The target is the bacterial 50S ribosomal protein L20.

Target sequence: MPRAKSSVVSRKRHKKVLKLAKGYYGAKSKLWIARINAAARNNGINYSKMMNGLKKAGVQVNRKMLADLAVNDTKAFNDLVDVAKGQLN

Starting minibinder: EELSEEEAEDYFEEAKDFLRQAVESIKVPEIAGTTFSAKSFGPELFLRVARSALRILGKRRGYSEELREFVREIAGDNPEILRAAERLLAQ

In silico complex, binder last:
């Protein structure tokens, strides 16, 4: 069963409200992306490749969480980079 | 403190979705319709991301307790997840 279909209908309405709040992230997300990109380059890829690889792996991770890992749990961030690299072949 | 209440709610929902993915990856090692595998992305890594969510949300009333309760609920009868979650969330 595709996950996006059956469990999403009522939760999509709830997430629609939350997504309106996400337009609020503008300047903050640019800062998070810059931190993610810097940490990704330390591992031999960039932000765009990292996000693409994680998407292919089915990992939906918030940019704020990625930025936090890049600073506060470098091992977890590096493991995510390895996951992303595995998908970029 | 960097998050509005709306951002915190959005963040909490995404953290729960991420934790559900961790449990699914353990319970169903080959998840049909997904693009990740248990070899590439173990449950430990999902739980470390949940710890990041707690770190970000921990100043906000009740979110860290709610996330801990949610982890216990979804870990259910899997002792590996329960132990990993307790270690990571206790820190």
């Amino acid at each position: 069963m595709p996950r996006a279909k059956s469990s999403v209908v009522s939760r999509k309405r709830h997430k629609k409200v939350l997504k309106l709040a996400k337009g609020y992230y503008g300047a903050k997300s640019k800062l998070w992306i810059a931190r993610i990109n810097a940490a990704a380059r330390n591992n031999g890829i960039n932000y765009s490749k990292m996000m693409n690889g994680l998407k292919k792996a089915g990992v939906q991770v918030n940019r704020k969480m990625l930025a936090d890992l890049a600073v506060n749990d470098t091992k977890a961030f590096n493991d995510l980079v390895d996951v992303a690299k595995g998908q970029l072949n | 403190e960097e998050l509005s209440e709306e951002e915190a709610e959005d963040y909490f929902e995404e953290a729960k979705d991420f934790l559900r993915q961790a449990v699914e990856s353990i319970k169903v090692p080959e998840i049909a319709g997904t693009t990740f595998s248990a070899k590439s992305f173990g449950p430990e890594l999902f739980l470390r991301v949940a710890r990041s969510a707690l770190r970000i949300l921990g100043k906000r009333r009740g979110y860290s307790e709610e996330l801990r309760e949610f982890v216990r609920e979804i870990a259910g009868d899997n002792p590996e997840i329960l132990r990993a979650a307790e270690r990571l969330l206790a820190q």

The structures and binding effects described here all come from computational prediction, with nothing measured in a laboratory.

## Acids at 41 and 45

Could F41->D + L45->E cost the binder some of its grip? Yes, the predicted grip loosens. In the starting design, binder F41 rests against the target's V59 and L80, and L45, in the binder's second helix, against A76, D79 and L80. The candidate has no reliable pose, but acids plausibly suit a greasy patch bordered by an aspartate poorly. The starting design remains the working design.

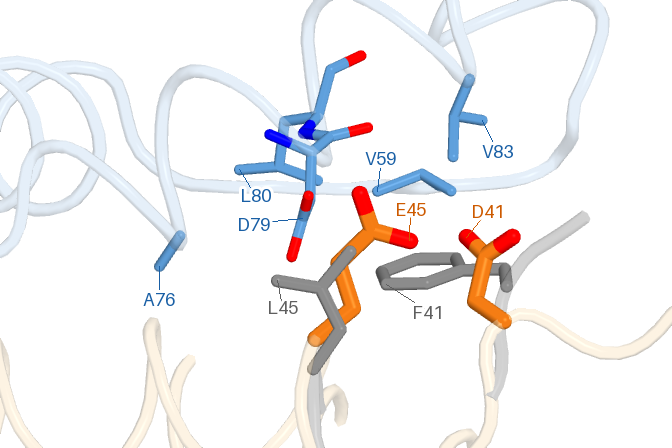
F41->D + L45->E laid onto the earlier pose near target V59, A76, D79, L80 and V83, with old side chains gray, new ones orange and target residues blue. Here and below, any dashes link polar atoms that lie close in one sampled model; the description keeps to bonds found in a majority of the models.

## Positions 3 and 25

Is the L3->I + S25->E candidate predicted to be the better binder? No, it is predicted to be comparable, and is set aside. Binder L3 only grazes the target's K64, and neither new residue makes lasting contact. The pose moves, but these positions seem peripheral.

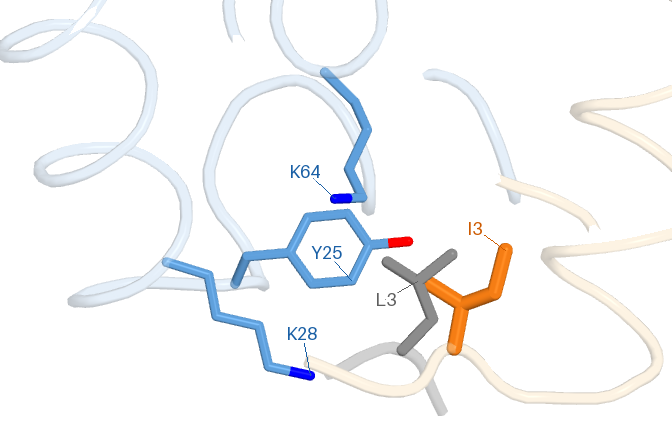
L3->I near target Y25, K28 and K64.

## Two hydroxyl groups

Suppose someone swapped in T35->V + S52->A. Would that be an upgrade? No, the prediction is more of a wash, so neither stays. The binder's loop loses T35's hydrogen bonding to the target backbone at K56 and A57. Binder A52 still touches target L69 but lacks serine's bond to D68. New contacts, including binder Q21's bond to the target's G58 backbone, may compensate.

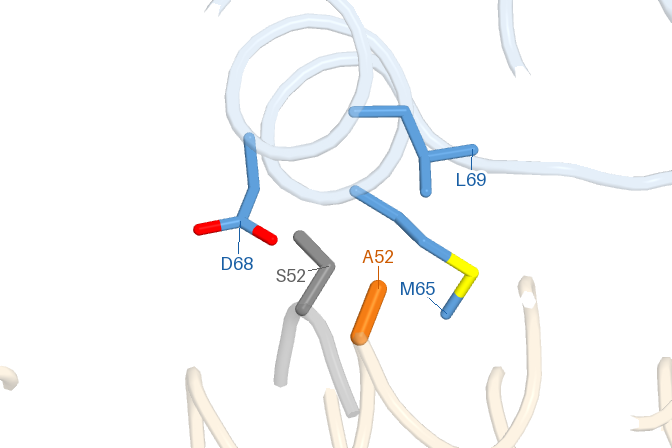
S52->A beside target M65, D68 and L69.

## The N-terminal loop

Could E2->V + S4->G weaken the binder's hold? Yes, the modelled hold weakens, and the pair is dropped. Neither original residue steadily touches the target, and no dependable pose emerges, so contacts offer no explanation.

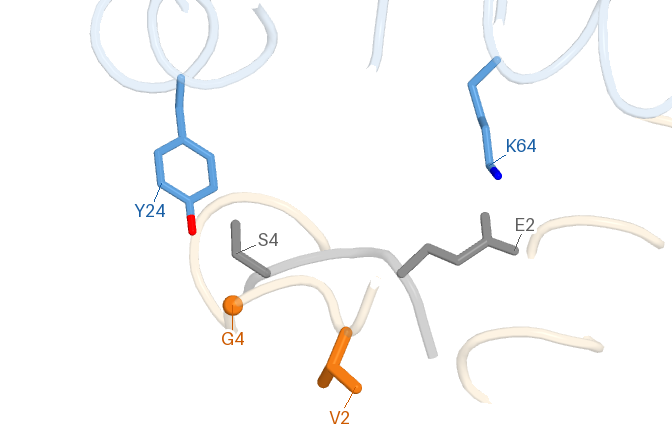
E2->V + S4->G laid onto the earlier pose near target Y24 and K64.

## Positions 3, 41 and 63

Is L3->I + F41->A + Y63->K predicted to bind better? No, about equally, and the working design stands. Binder position 3 still grazes target K64, and 63 stays clear of the interface. Alanine gives up F41's contact with target V59 and L80 as the pose shifts, so that ring appears dispensable here.

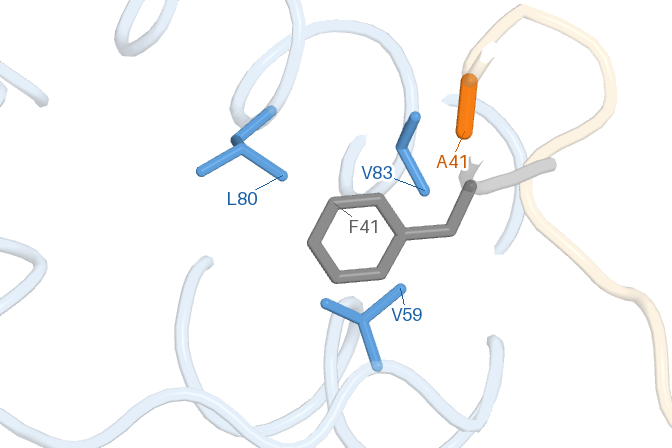
F41->A near target V59, L80 and V83.

## Positions 49 and 88

Would swapping in V49->L + L88->T be an upgrade? Yes, a predicted upgrade, and this becomes the working design. Binder V49 touches the target's M65, while the longer leucine also reaches V61. Position 88 makes no steady contact, so fuller hydrophobic packing at 49 is the likelier cause, though it is not tested alone. The binder resettles, bringing A53 against target M65 and giving up the salt bridge from E7 to target K28 and the hydrogen bond from E14 to target N62.

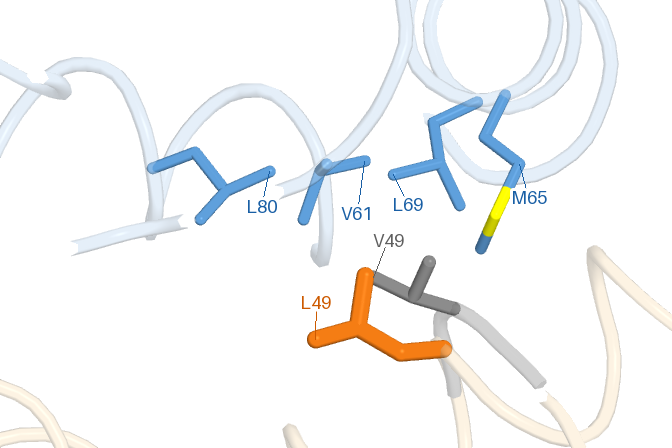
V49->L among target V61, M65, L69 and L80.

## Positions 1, 9 and 45

Could E1->P + E9->L + L45->Y cost the binder some grip? Yes, the computed grip loosens sharply, and all are discarded. Binder E1 only brushes the target and E9 has no steady contact, whereas L45 lies against target A76 and D79. Tyrosine may be too bulky there, but without a trustworthy pose the blame is uncertain.

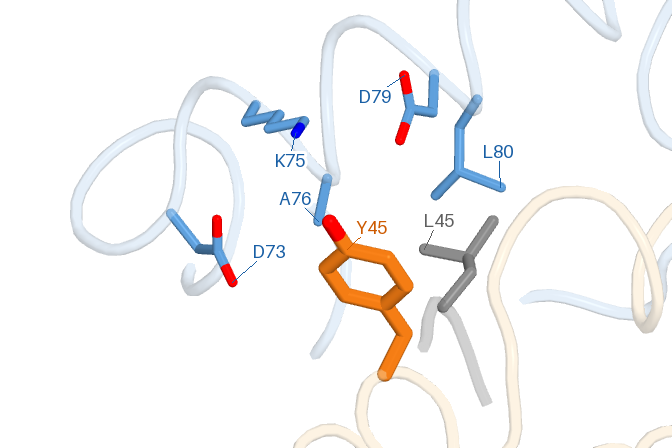
L45->Y near target D73, K75, A76, D79 and L80.

## Neighbours in the first helix

Is D10->E + Y11->S predicted to make the better binder? No, it is predicted to be worse, and is left behind. Binder Y11 lies against the target's N62 and M65, contacts that the small serine loses, while E10 merely skims target Y24. The shifted pose restores binder E7's salt bridge to target K28, apparently too little to replace the ring.

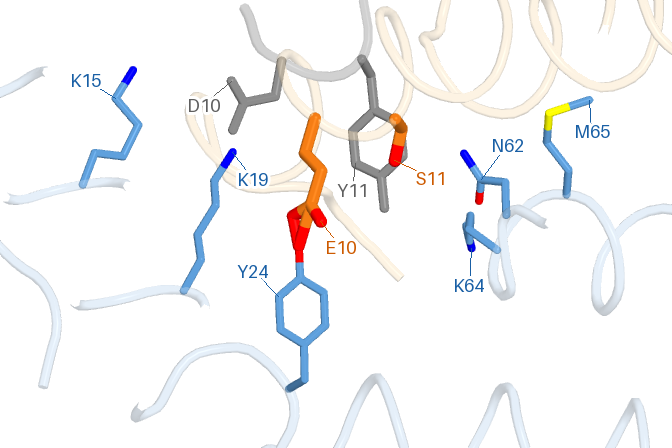
Y11->S + D10->E with target K15, K19, Y24, N62, K64 and M65.

## Positions 36 and 55

Suppose we try F36->T + R55->H. Is that an upgrade? No, a predicted downgrade, so neither is kept. Binder F36 hardly touches the target, but R55 forms a salt bridge with target D68 and leans on N72. Histidine, shorter and mostly uncharged, does neither. That loss probably outweighs the contacts the binder's first helix gains as the pose moves.

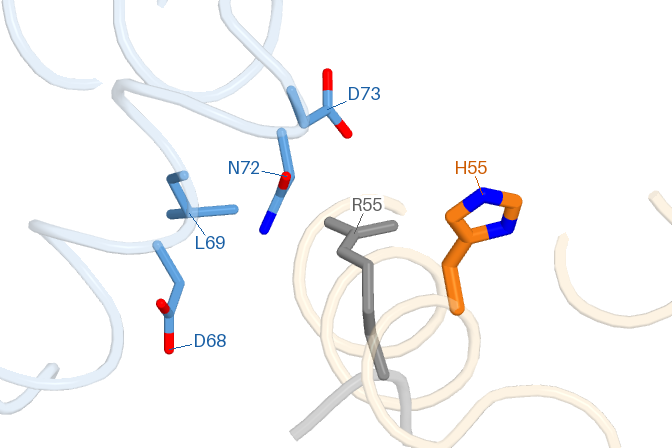
R55->H near target D68, L69, N72 and D73.

## Positions 35, 45 and 86

Could T35->I + L45->A + E86->F loosen the grip? Yes, it loosens in the prediction, and the working design stands. Binder I35 just brushes target A57, and F86 finds no partner. Alanine loses L45's packing on target A76 and D79, and binder F41 slips off target V59. Leucine may simply be the size this spot needs.

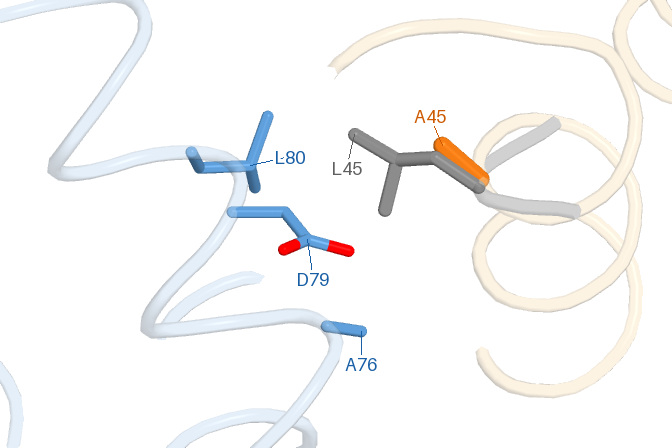
L45->A facing target A76, D79 and L80.

## Positions 8 and 14

Is A8->R + E14->L predicted to be the better binder? Yes, it is, and both mutations carry forward. Binder position 8 makes no steady contact either way. E14 grazes the target's N62 and M65, and L14 grazes Q60 and M65. The pose shifts, moving binder F41 off target V59 and onto D79. Leucine may suit a neighbouring methionine better than an acid does, but such light contacts hardly explain the gain.

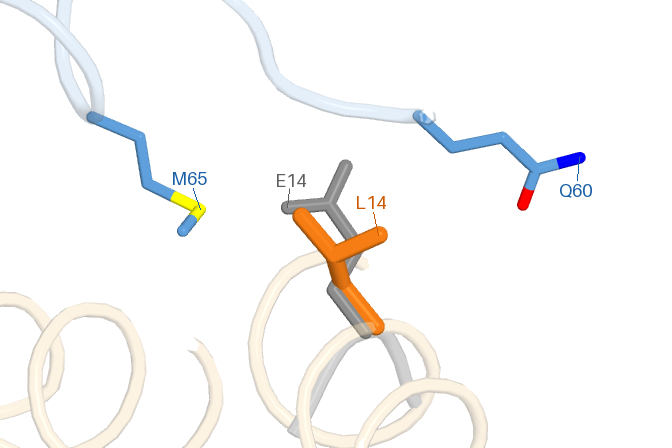
E14->L near target Q60 and M65, with the old binder laid onto the new pose.

## Positions 27, 41 and 82

Would K27->R + F41->Y + L82->V be an upgrade? Yes, the model favors it, and it becomes the working design. Of these binder positions, only 41 steadily touches the target. Phenylalanine lies against target D79, D82 and V83, and tyrosine against D79 and V83. Its hydroxyl may suit this acidic edge, although no new hydrogen bond appears at this stage and the credit cannot be separated.

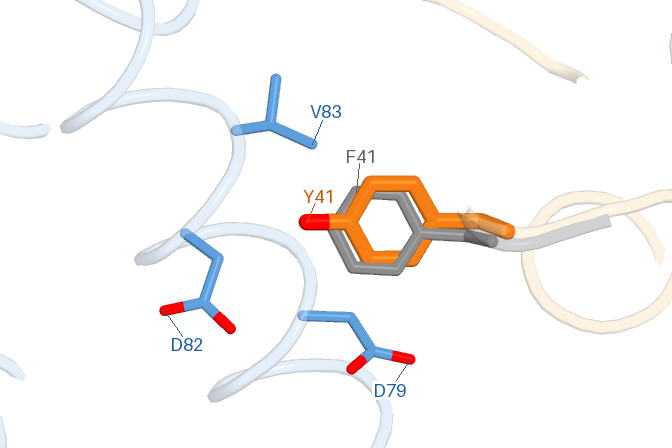
F41->Y beside target D79, D82 and V83.

## Positions 17 and 52

Could D17->N + S52->A cost any grip? No, the predicted grip stays about as before, and the pair is not adopted. Binder position 17 has no lasting contact. A52 again keeps its contact with target L69 while losing the bond to D68, which suggests that bond is optional.

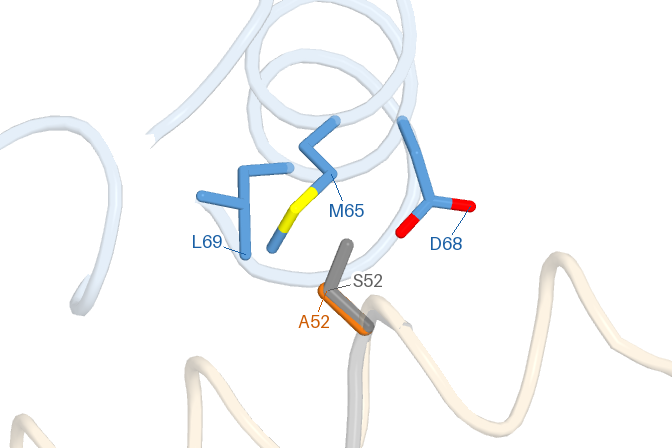
S52->A near target M65, D68 and L69, with the old binder laid onto the new pose.

## Positions 29 and 52

Is P29->E + S52->A predicted to bind better? No, worse, so it is dropped. Binder A52 makes the same trade as before, but now the pose shifts and binder Y41 leaves target D79. Since S52->A is tolerated in other pairings, suspicion falls on P29->E. That proline makes no steady target contact, but its rigidity may shape the binder's loop.

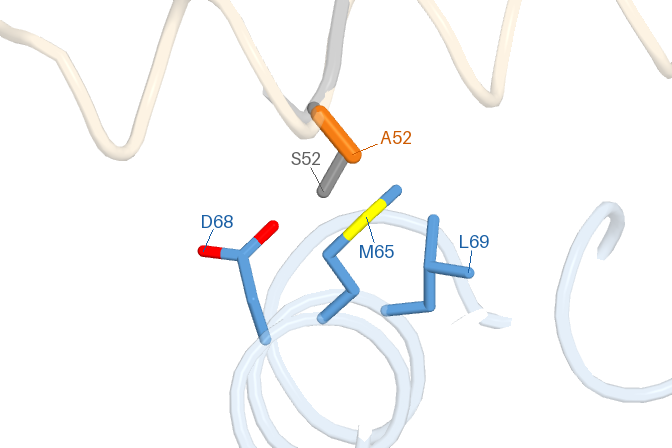
S52->A by target M65, D68 and L69, with the old binder laid onto the new pose.

## Two tyrosines

Suppose someone swapped in Y11->F + Y41->D. Would binding benefit? No, this is a large predicted downgrade, and both tyrosines stay. Binder F11 touches target N62 and K64 but loses Y11's hydrogen bond to N62. Binder D41 abandons target D79 and V83 and only skims K75. Repulsion from the target's aspartates would fit the earlier result with D41, though neither candidate isolates it.

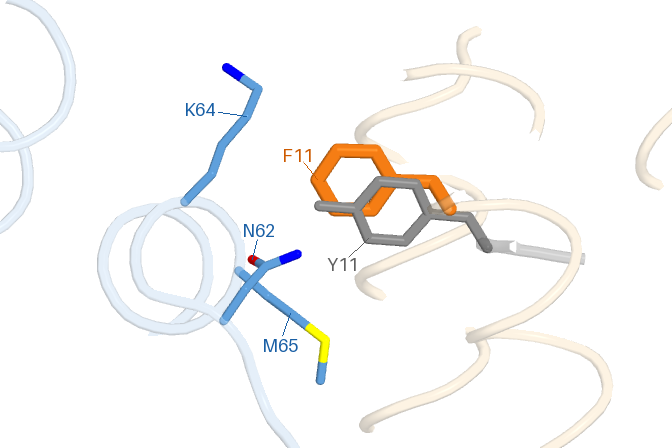
Y11->F beside target N62, K64 and M65.

## Positions 1 and 10

Could E1->S + D10->Q cost the binder some grip? No, the predicted grip tightens, and both are kept. Binder E1 only brushes target K28 and K64, and neither new residue makes steady contact. The mutations remove negative charge, but contacts do not explain the gain.

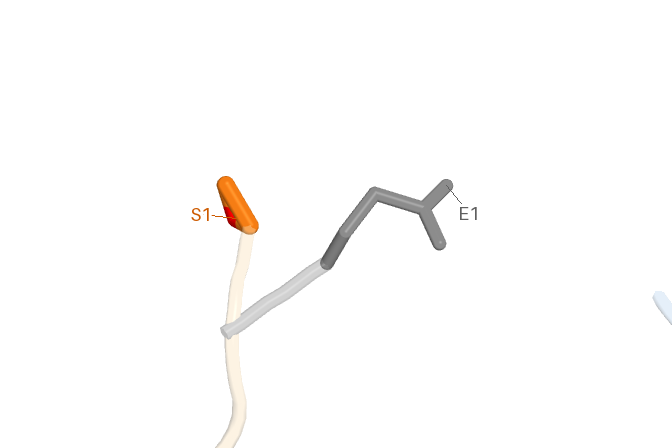
E1->S with the old binder laid onto the new pose and no target residue close enough to draw.

## What the target wants

The best design carries E1->S + A8->R + D10->Q + E14->L + K27->R + F41->Y + V49->L + L82->V + L88->T. It is predicted to bind far better than the start, with a confidently modelled interface.

Final sequence: SELSEEEREQYFELAKDFLRQAVESIRVPEIAGTTFSAKSYGPELFLRLARSALRILGKRRGYSEELREFVREIAGDNPEIVRAAERTLAQ

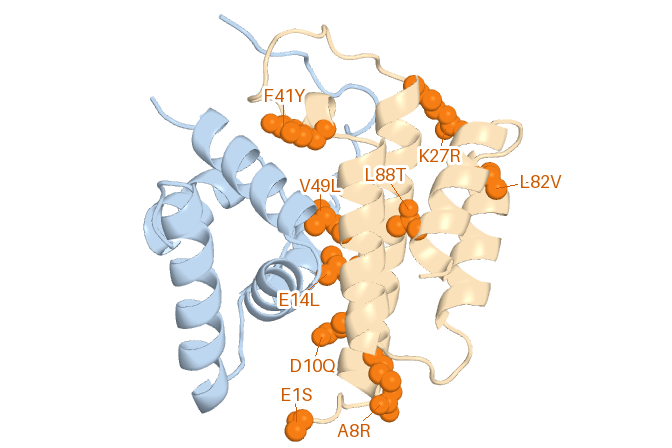
The final complex, with the target pale blue, the binder pale orange and side chains that differ from the start as orange spheres.

The predictions favor hydrophobic cover for the target's V61 and M65, with binder L49 on the former and Y11, F18 and I56 on the latter. They also favor leucine at binder position 45, against target A76 and D79.

Around this core, tyrosines combine packing with hydrogen bonding: binder Y11 bonds to target N62, and Y41, in the final model, to target D82. Long, positive side chains match the target's acids, with binder R48 pairing with D73 and R55 with D68. Binder position 52 sits against target L69, where serine or alanine appears acceptable.

On the evidence of combined mutations, the predictions discourage aspartate at binder position 41, an acidic, tiny or bulky residue at 45, losing the ring at 11, histidine at 55 and, more tentatively, replacing the proline at 29.